Side-chain replacements in a minibinder against a Sphingomonas DUF2147 protein

The target, a DUF2147 domain-containing protein from an unclassified Sphingomonas, had this sequence: MSTGISSTTSRVTMFSLLASALLTASIAANAATAEDAILGQWRSQERGGITAFHRCGSAICGQVVDGASLRANPDLRDVKNSDKTLRSRKVKGLVVLQNFKGGPHEWKGGPLYDPDRGMGVESGTIKMIDRNTLKVTGCFARFICQSEVMTRIR

The 68-residue helical binder started as: DDEEIQSLFFELFFAGGKGVEEALSKLSPKQLKRLEKYIRRILNDNDDFDDRTRRKIERILRLVERRQ

Predicted structure:
């Protein structure tokens, strides 16, 4: 009669340990979601241009989706580029931010290119200020930099 | 925080000579003093500029100094 009670107690103990493991898995899933937060479309607060961030290998890249010049001319070409062989390429879809590594709140990389000037800089930083706000900084040299604030679209 | 002056100098650095003069004419005395300090920091903290780049920065500094 006493042996049946001991088996029941052992089963309850094992079940309790498994429940604890499931709770830890939930915390890990939330952290992984935070690391992907930069992906998607973002609008420049000052200029209204839209950039899509995507994975490019182990890095983050950004490409032109839209902007005031593109709304005026959807076929806009990279006509200001100092390299004459690149001037016929479309601005829409152009990768303008390359090889940003790090995260989940700060990435460093480059080059950065501005088709409105036809010029770029070799390095920059992207900072996630909050889930809906990025600050993108491009530098020609230490302290020769410019920043742009972007807000999430979707 | 020097973000306003940083952005201003970045625009001056990529502007033509007439663009620099025009932009400087619009600055207050306080902005000119802050800009001068910032340009001196650039020159002090970057020792690997080529000669053309360094001369461009030094010319902007001289224009800022003359307006004070």
């Amino acid at each position: 009669m006493s042996t049946g009670i001991s088996s029941t107690t052992s089963r309850v103990t094992m079940f309790s340990l498994l429940a604890s493991a499931l709770l830890t898995a939930s915390i890990a899933a939330n952290a992984a979601t935070a690391e992907d937060a930069i992906l998607g479309q973002w609008r420049s607060q000052e200029r209204g241009g839209i950039t899509a961030f995507h994975r490019c290998g182990s890095a983050i890249c950004g490409q032109v989706v839209d902007g005031a010049s593109l709304r005026a001319n959807p076929d806009l070409r990279d006509v200001k580029n100092s390299d004459k062989t690149l001037r016929s390429r479309k601005v829409k879809g152009l990768v303008v931010l390359q090889n940003f590594k790090g995260g989940p709140h700060e990435w460093k990389g480059g080059p950065l290119y501005d088709p409105d000037r036809g010029m770029g800089v070799e390095s920059g930083t992207i900072k996630m200020i909050d889930r809906n706000t990025l600050k993108v900084t491009g530098c020609f040299a230490r302290f020769i930099c410019q920043s742009e604030v972007m807000t999430r679209i979707r | 925080d020097d973000e306003e002056i940083q952005s201003l100098f970045f625009e001056l650095f990529f502007a033509g000579g007439k663009g620099v003069e025009e932009a400087l004419s619009k600055l207050s005395p306080k902005q000119l003093k802050r800009l001068e300090k910032y340009i001196r920091r650039i020159l002090n903290d970057n020792d690997d500029f080529d000669d053309r780049t360094r001369r461009k920065i030094e010319r902007i500094l001289r224009l800022v100094e003359r307006r004070q």

The site centred on the target's stretch from Gly138 to Gln146, where two strands flanked a loop carrying Arg142 and Phe143. Phe140, Phe143 and Ile144, with nearby Met119 and Val121, offered hydrophobic surface, while Arg117, Lys135 and Gln146 offered polar partners. The binder met it mainly through helices 1 and 3 and the loop after helix 3. Below, residues numbered above 100 belong to the target and all others to the binder.

All structures and binding effects here were predicted by a model, and none should be taken as an experimental result. Each candidate was made from, and compared with, the best design so far, called the parent sequence.

The first candidate carried p.Asp45Glu, in helix 3, where the aspartate lay against the target's Phe143. Predicted binding was improved, and Glu45 was carried forward. It touched the same ring and kept the negative charge, so its extra methylene may have fitted better, or glutamate may simply have suited the helix.

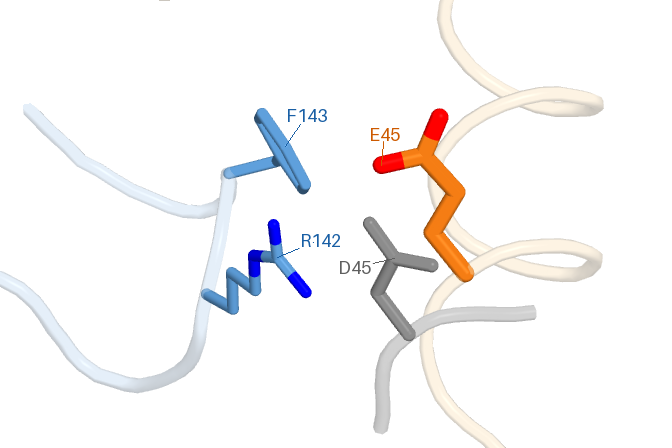
The p.Asp45Glu replacement beside Arg142 and Phe143, with the old side chain gray, the new one orange and target residues blue. Only one of the repeated predictions is pictured each time, with dashes for its possible hydrogen bonds; the text follows the consensus of the predictions, so the two can differ.

Next came p.Phe9Tyr/p.Phe14Tyr/p.Asn46Met. In helix 1, Phe9 rested on Ile144 and Phe14 on Met119 and Phe140, while Asn46, in the loop, hydrogen-bonded to the Arg142 backbone. The candidate was predicted to bind far worse, and no reliable arrangement of the complex emerged. Burying new hydroxyls against hydrophobic surface could have been costly, but no single replacement could be blamed.

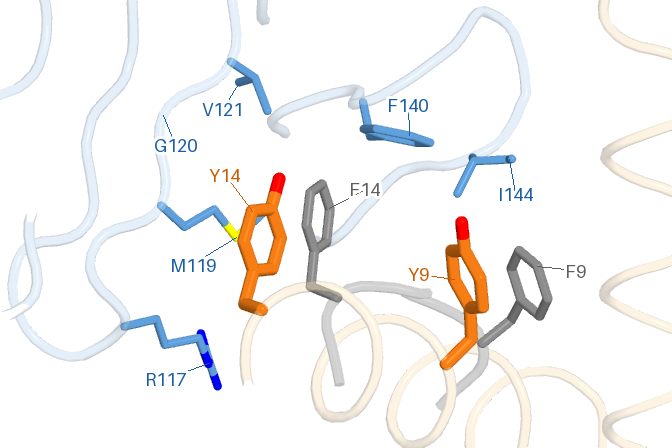
The p.Phe9Tyr and p.Phe14Tyr replacements with target Arg117, Met119, Gly120, Val121, Phe140 and Ile144.

The replacement p.Phe13Met exchanged a helix 1 ring that touched Phe140 and Ile144. A large predicted loss followed, again without a trustworthy placement of the binder. In these surroundings, a flexible methionine perhaps could not supply the support of a rigid ring.

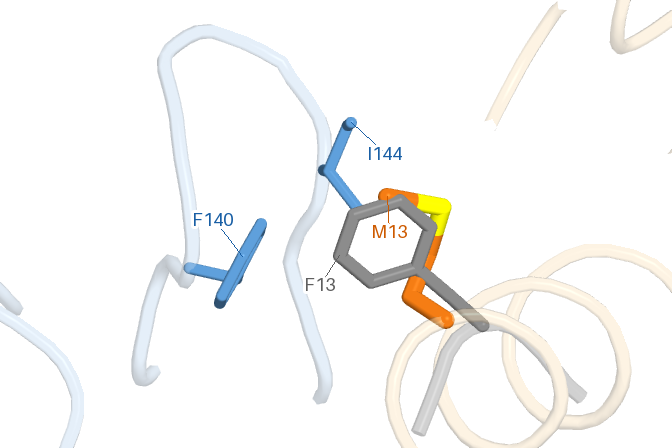
The p.Phe13Met replacement near target Phe140 and Ile144.

With p.Glu11Asn, the change fell on a helix 1 glutamate that formed a salt bridge with Arg117 and a hydrogen bond with Gln146. Predicted binding was essentially unchanged, and the parent sequence stayed. Asn11 hydrogen-bonded to both partners, suggesting that a neutral amide could stand in for the charge. Elsewhere, Asn46 lost its bond to the Arg142 backbone.

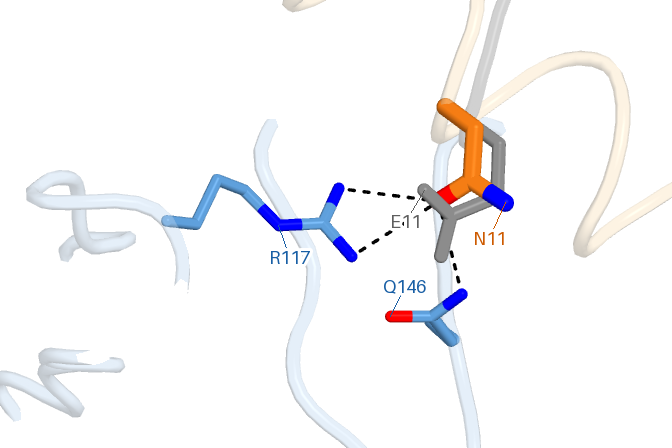
The p.Glu11Asn replacement with target Arg117 and Gln146.

In p.Ile42Thr/p.Asn46Val, the outgoing isoleucine of helix 3 touched Phe143 and Ile144, and the asparagine leaned on Arg142 and bonded to its backbone. This candidate was expected to be a stronger binder and became the parent sequence. Thr42 kept only the Phe143 contact, while Val46 lay against both Arg142 and Phe143. Nonpolar contact with the target's loop may have outweighed the lost hydrogen bond, although neither replacement was tested alone.

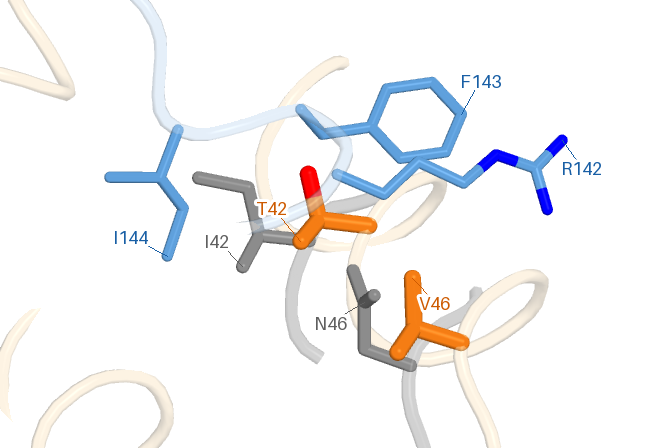
The p.Ile42Thr and p.Asn46Val replacements beside target Arg142, Phe143 and Ile144.

Helix 1 then received p.Phe10Tyr/p.Phe13Met/p.Phe14Pro. Phe10 sat among Val121, Ile144, Cys145 and Gln146, Phe13 on Phe140 and Ile144, and Phe14 on Met119 and Phe140. Predicted binding was sharply reduced. Tyr10 kept its neighbours and added Met119, Met13 touched only Phe140, and Pro14 retained the old partners. The contacts explained little, but proline lacks the backbone NH that a helix uses and may have strained it.

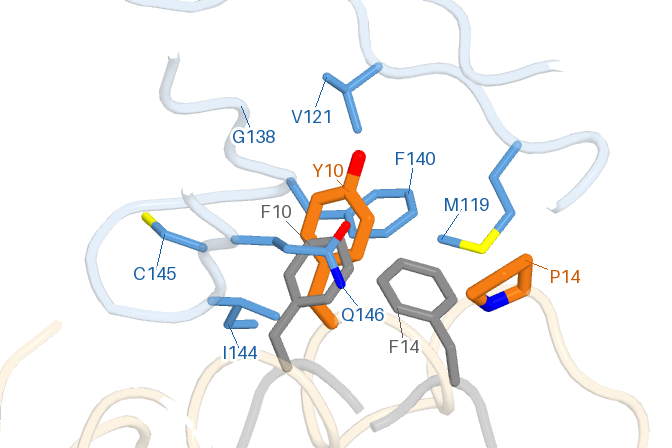
The p.Phe10Tyr and p.Phe14Pro replacements among target Met119, Val121, Phe140, Ile144, Cys145 and Gln146.

The candidate p.Gln6Ser shortened a helix 1 side chain that rested on Cys145. It was predicted to bind much worse. Ser6 did form hydrogen bonds to the backbone of Phe143 and Cys145, but Val46 left Arg142, and Phe49 moved from Ile144 to Ala141. Those shifts might have offset the new bonds, though they hardly explained so large a change.

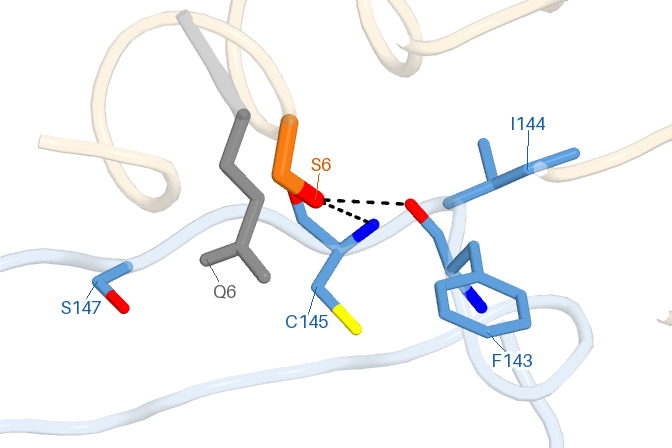
The p.Gln6Ser replacement near target Phe143, Ile144, Cys145 and Ser147.

The combination p.Gln6Ser/p.Phe13Met/p.Tyr38His followed. Gln6 touched Cys145, Phe13 touched Phe140 and Ile144, and Tyr38, in helix 3, lay on Phe143 and bonded to its backbone. The result was a predicted gain, and all three were kept. Ser6 bonded to the backbone of Phe143 and Cys145, Met13 touched Phe140, and His38 retained the hydrogen bond without the packing. Ser7 gained a backbone-to-backbone bond with Cys145, Phe10 reached Phe140, and Thr42 reached Ile144.

Ser6 and Met13 had each fared badly alone, so their effects evidently depended on their neighbours. Perhaps trimming these side chains together let helix 1 settle closer to the target's strand.

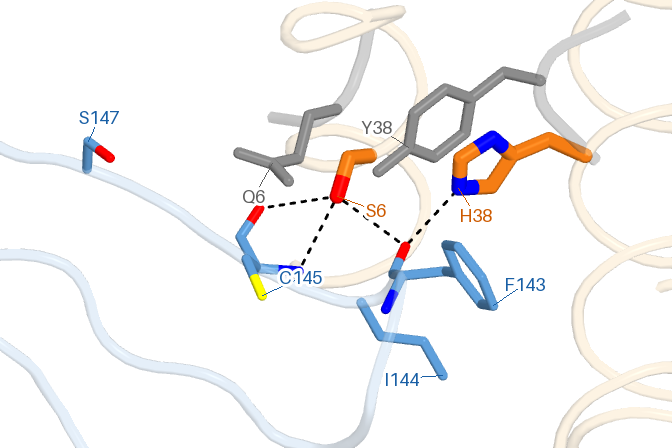
The p.Gln6Ser and p.Tyr38His replacements with target Phe143, Ile144, Cys145 and Ser147.

In p.Ser6Phe/p.Arg41Lys/p.Glu45Gln, the serine held those backbone bonds, Arg41 and Glu45 both touched Phe143, and Glu45 by now also paired with Arg142. The candidate was expected to be a far weaker binder. Phe6 only grazed Cys145, Lys41 and Gln45 made no lasting contact, and Ser7 lost its bond to Cys145. Both helices seemed to have loosened their hold, even though the helix 3 replacements were chemically mild.

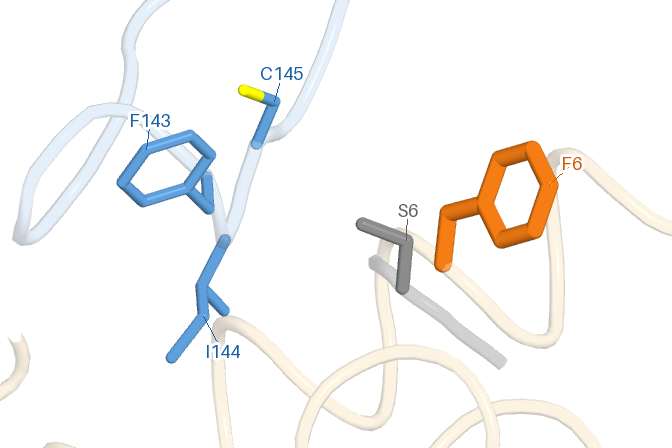
The p.Ser6Phe replacement beside target Phe143, Ile144 and Cys145.

The next candidate was p.Phe9Leu/p.Phe10Ser/p.Phe49Leu. Phe9 touched Ile144, Phe49 touched Ala141 from the binder's loop, and Phe10 spanned Val121, Cys139, Phe140 and Ile144 through Gln146. Predicted binding was reduced. Leu9 stayed on Ile144 and Leu49 just brushed Ala141, while Ser10 reached only Ile144 and Cys145. The Ser7 bond to Gln146 and the Glu45 salt bridge also went. Removing the broadly engaged ring at position 10 was a plausible cause.

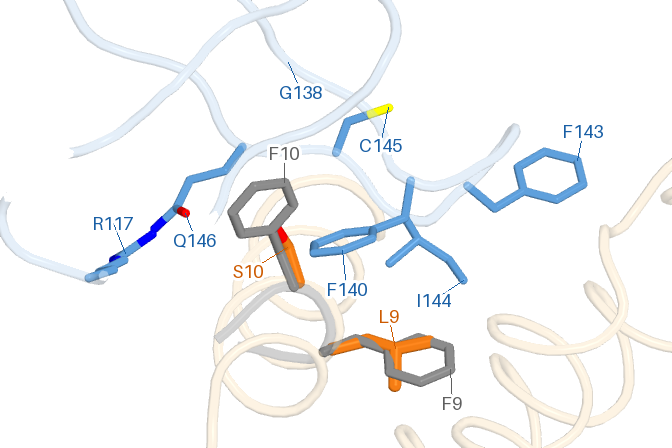
The p.Phe9Leu and p.Phe10Ser replacements with target Phe140, Phe143, Ile144, Cys145 and Gln146.

The set p.Glu3Gln/p.Ser6Leu/p.Phe10Ser altered the glutamate paired with Lys135, the serine bonded to the target's backbone, and that same central ring. A large predicted loss resulted, and the binder shifted position. Gln3 and Leu6 found no stable partner, Ser10 bonded to the Cys145 backbone, and Phe14 moved onto Ile144, Cys145 and Gln146. Ser7 lost its hydrogen bonds and Glu11 its salt bridge. Helix 1 had probably slid after losing several anchors at once.

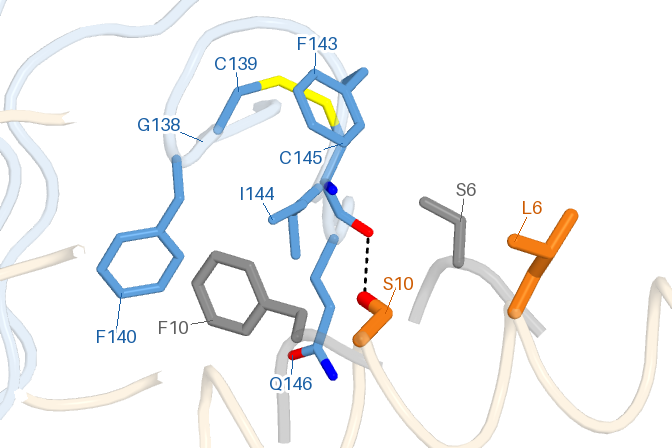
The p.Ser6Leu and p.Phe10Ser replacements near target Phe140, Phe143, Ile144, Cys145 and Gln146.

Before p.Glu3Arg/p.Ser7Pro/p.Arg41Tyr, Glu3 paired with Lys135, Ser7 bonded to Cys145 and Gln146, and Arg41 lay on Phe143. This candidate was predicted to bind far worse. Arg3 had no consistent contact, Pro7 scarcely met the strand, and Tyr41 stayed on Phe143, while Glu45 lost its salt bridge. A positive charge near Lys135 and a proline unable to donate hydrogen bonds were both likely liabilities.

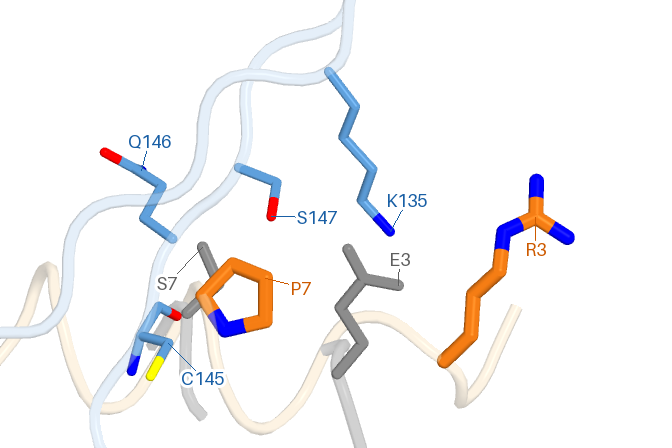
The p.Glu3Arg and p.Ser7Pro replacements with target Lys135, Cys145, Gln146 and Ser147.

The pair p.Glu11Asp/p.Phe49Tyr changed the partner of Arg117 and Gln146 and the ring on Ala141. Predicted binding was greatly reduced. Yet Asp11 kept the salt bridge and hydrogen bond, and Tyr49 still touched Ala141, so the contacts did not account for the result. Shortening alone was an unconvincing explanation, since the similarly short asparagine had been tolerated at position 11.

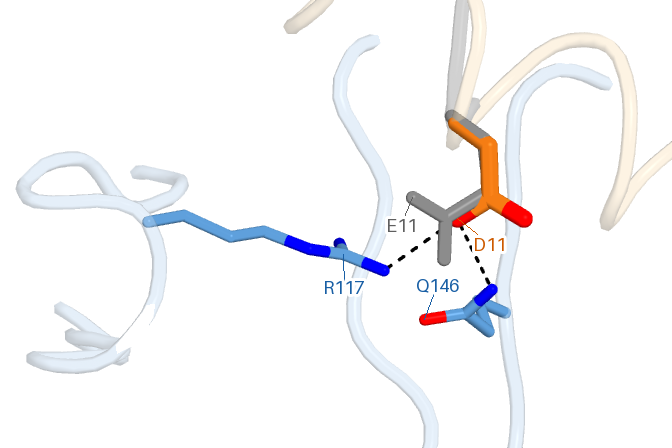
The p.Glu11Asp replacement beside target Arg117 and Gln146.

In helix 4, p.Ile57Phe enlarged a residue that only just reached Ile144. The outcome was a large predicted loss. Phe57 did settle against Ile144, and Asp48 gained a salt bridge with Arg142, but the Glu3 salt bridge and the bonds from Ser7 and His38 to the target's backbone disappeared. The added bulk may have pushed the other helices out of place.

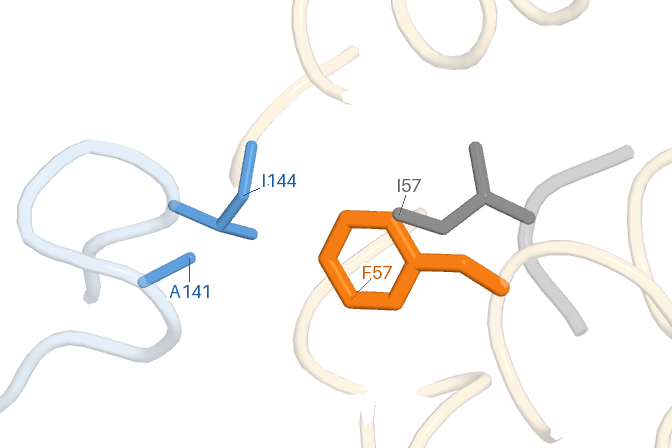
The p.Ile57Phe replacement near target Ala141 and Ile144.

Then came p.Phe9Leu/p.Glu11Asn/p.Phe49Leu, at residues contacting Ile144, the Arg117 and Gln146 pair, and Ala141, respectively. It was expected to be a stronger binder and became the parent sequence. Leu9 held Ile144, Asn11 hydrogen-bonded to Arg117 and Gln146, and Leu49 barely met Ala141. Phe10 gained contact with Arg117, and Ile57 with Ile144, perhaps because the smaller residues left room. Both leucines had also appeared alongside Ser10, which strengthened the suspicion that losing Phe10 caused that earlier predicted loss.

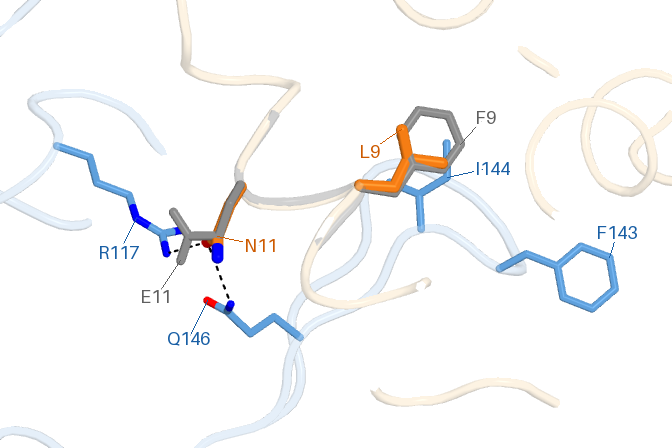
The p.Phe9Leu and p.Glu11Asn replacements with target Arg117, Phe143, Ile144 and Gln146.

The replacement p.Ser6Ile removed the hydroxyl from the serine bonded to the backbone of Phe143 and Cys145. The candidate was predicted to bind worse. Ile6 lay against Phe143, Ile144 and Cys145, but Glu3 lost Lys135 and Ser7 lost its backbone bond. In this parent sequence, a larger nonpolar side chain probably held the helix off the strand.

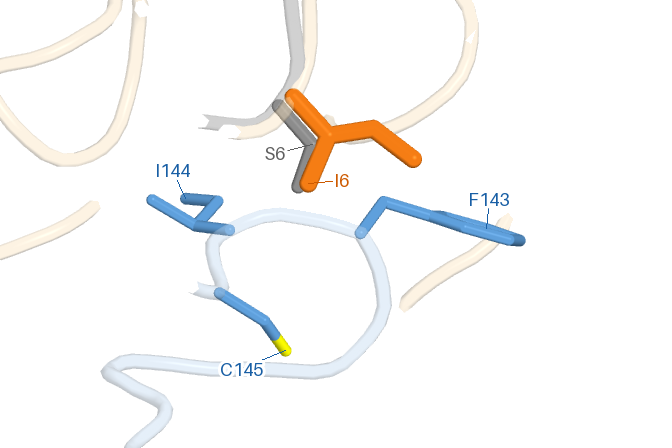
The p.Ser6Ile replacement beside target Phe143, Ile144 and Cys145.

In p.Asp1Ala/p.Ser7Ile, the terminal aspartate only skimmed Phe143, whereas the serine bonded to Cys145 and Gln146. Predicted binding was reduced. Ala1 made no regular contact, and Ile7 merely rested on Gln146, while Glu3 lost its salt bridge and Asn11 its bond to Gln146. Position 7 was the likelier cause, given how little Asp1 had touched.

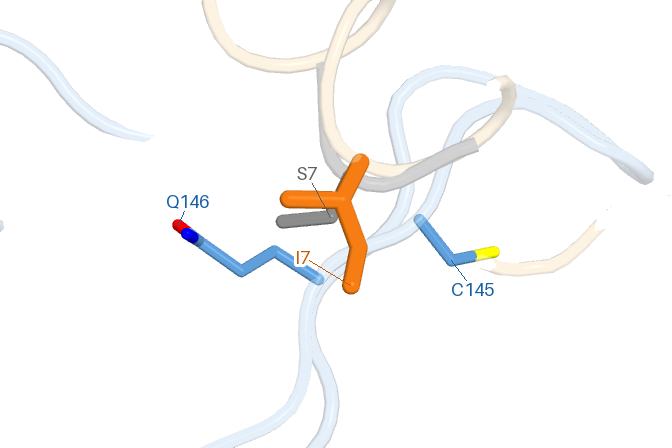
The p.Ser7Ile replacement with target Cys145 and Gln146.

The best design overall therefore carried p.Gln6Ser/p.Phe9Leu/p.Glu11Asn/p.Phe13Met/p.Tyr38His/p.Ile42Thr/p.Asp45Glu/p.Asn46Val/p.Phe49Leu. It was predicted to bind far better than the starting design, with a confidently modelled interface.

Its sequence was: DDEEISSLLFNLMFAGGKGVEEALSKLSPKQLKRLEKHIRRTLNEVDDLDDRTRRKIERILRLVERRQ

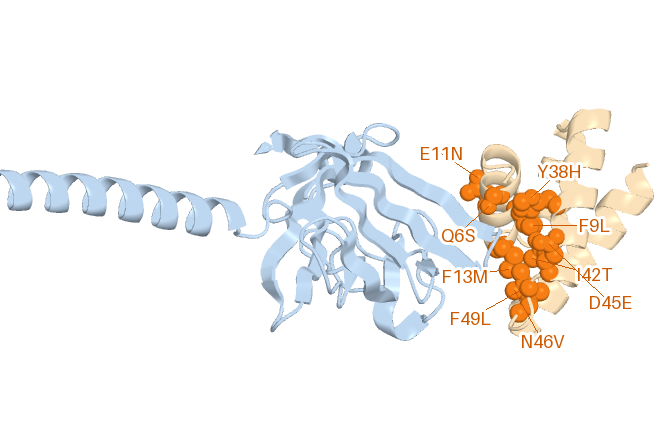
The whole final complex, with the target pale blue, the binder pale orange and side chains that differ from the start as orange spheres.

Against this target, the predictions favored a hydrophobic centre edged with hydrogen bonds. Phenylalanine at binder position 10 spanned Val121, Phe140 and the strand from Ile144 to Gln146, and phenylalanine at 14 covered Met119 and Phe140. Both were replaced only in combinations, always with a predicted loss. Moderately sized side chains, Leu9, Thr42 and Ile57, surrounded Ile144, while Arg41, Glu45 and Val46 lay against Phe143.

At the polar edge, the predictions favored an acid at 3 facing Lys135, small hydrogen-bonding serines at 6 and 7 beside Cys145, and asparagine or glutamate at 11 for Arg117 and Gln146. His38 bonded to the Phe143 backbone, and Ser6 and Met13 were favored only when introduced together with it. The predictions argued against large nonpolar residues at 6 and 7, a ring at 57, proline within helix 1 and, less certainly, a positive charge at 3 or tyrosine in place of the interface phenylalanines.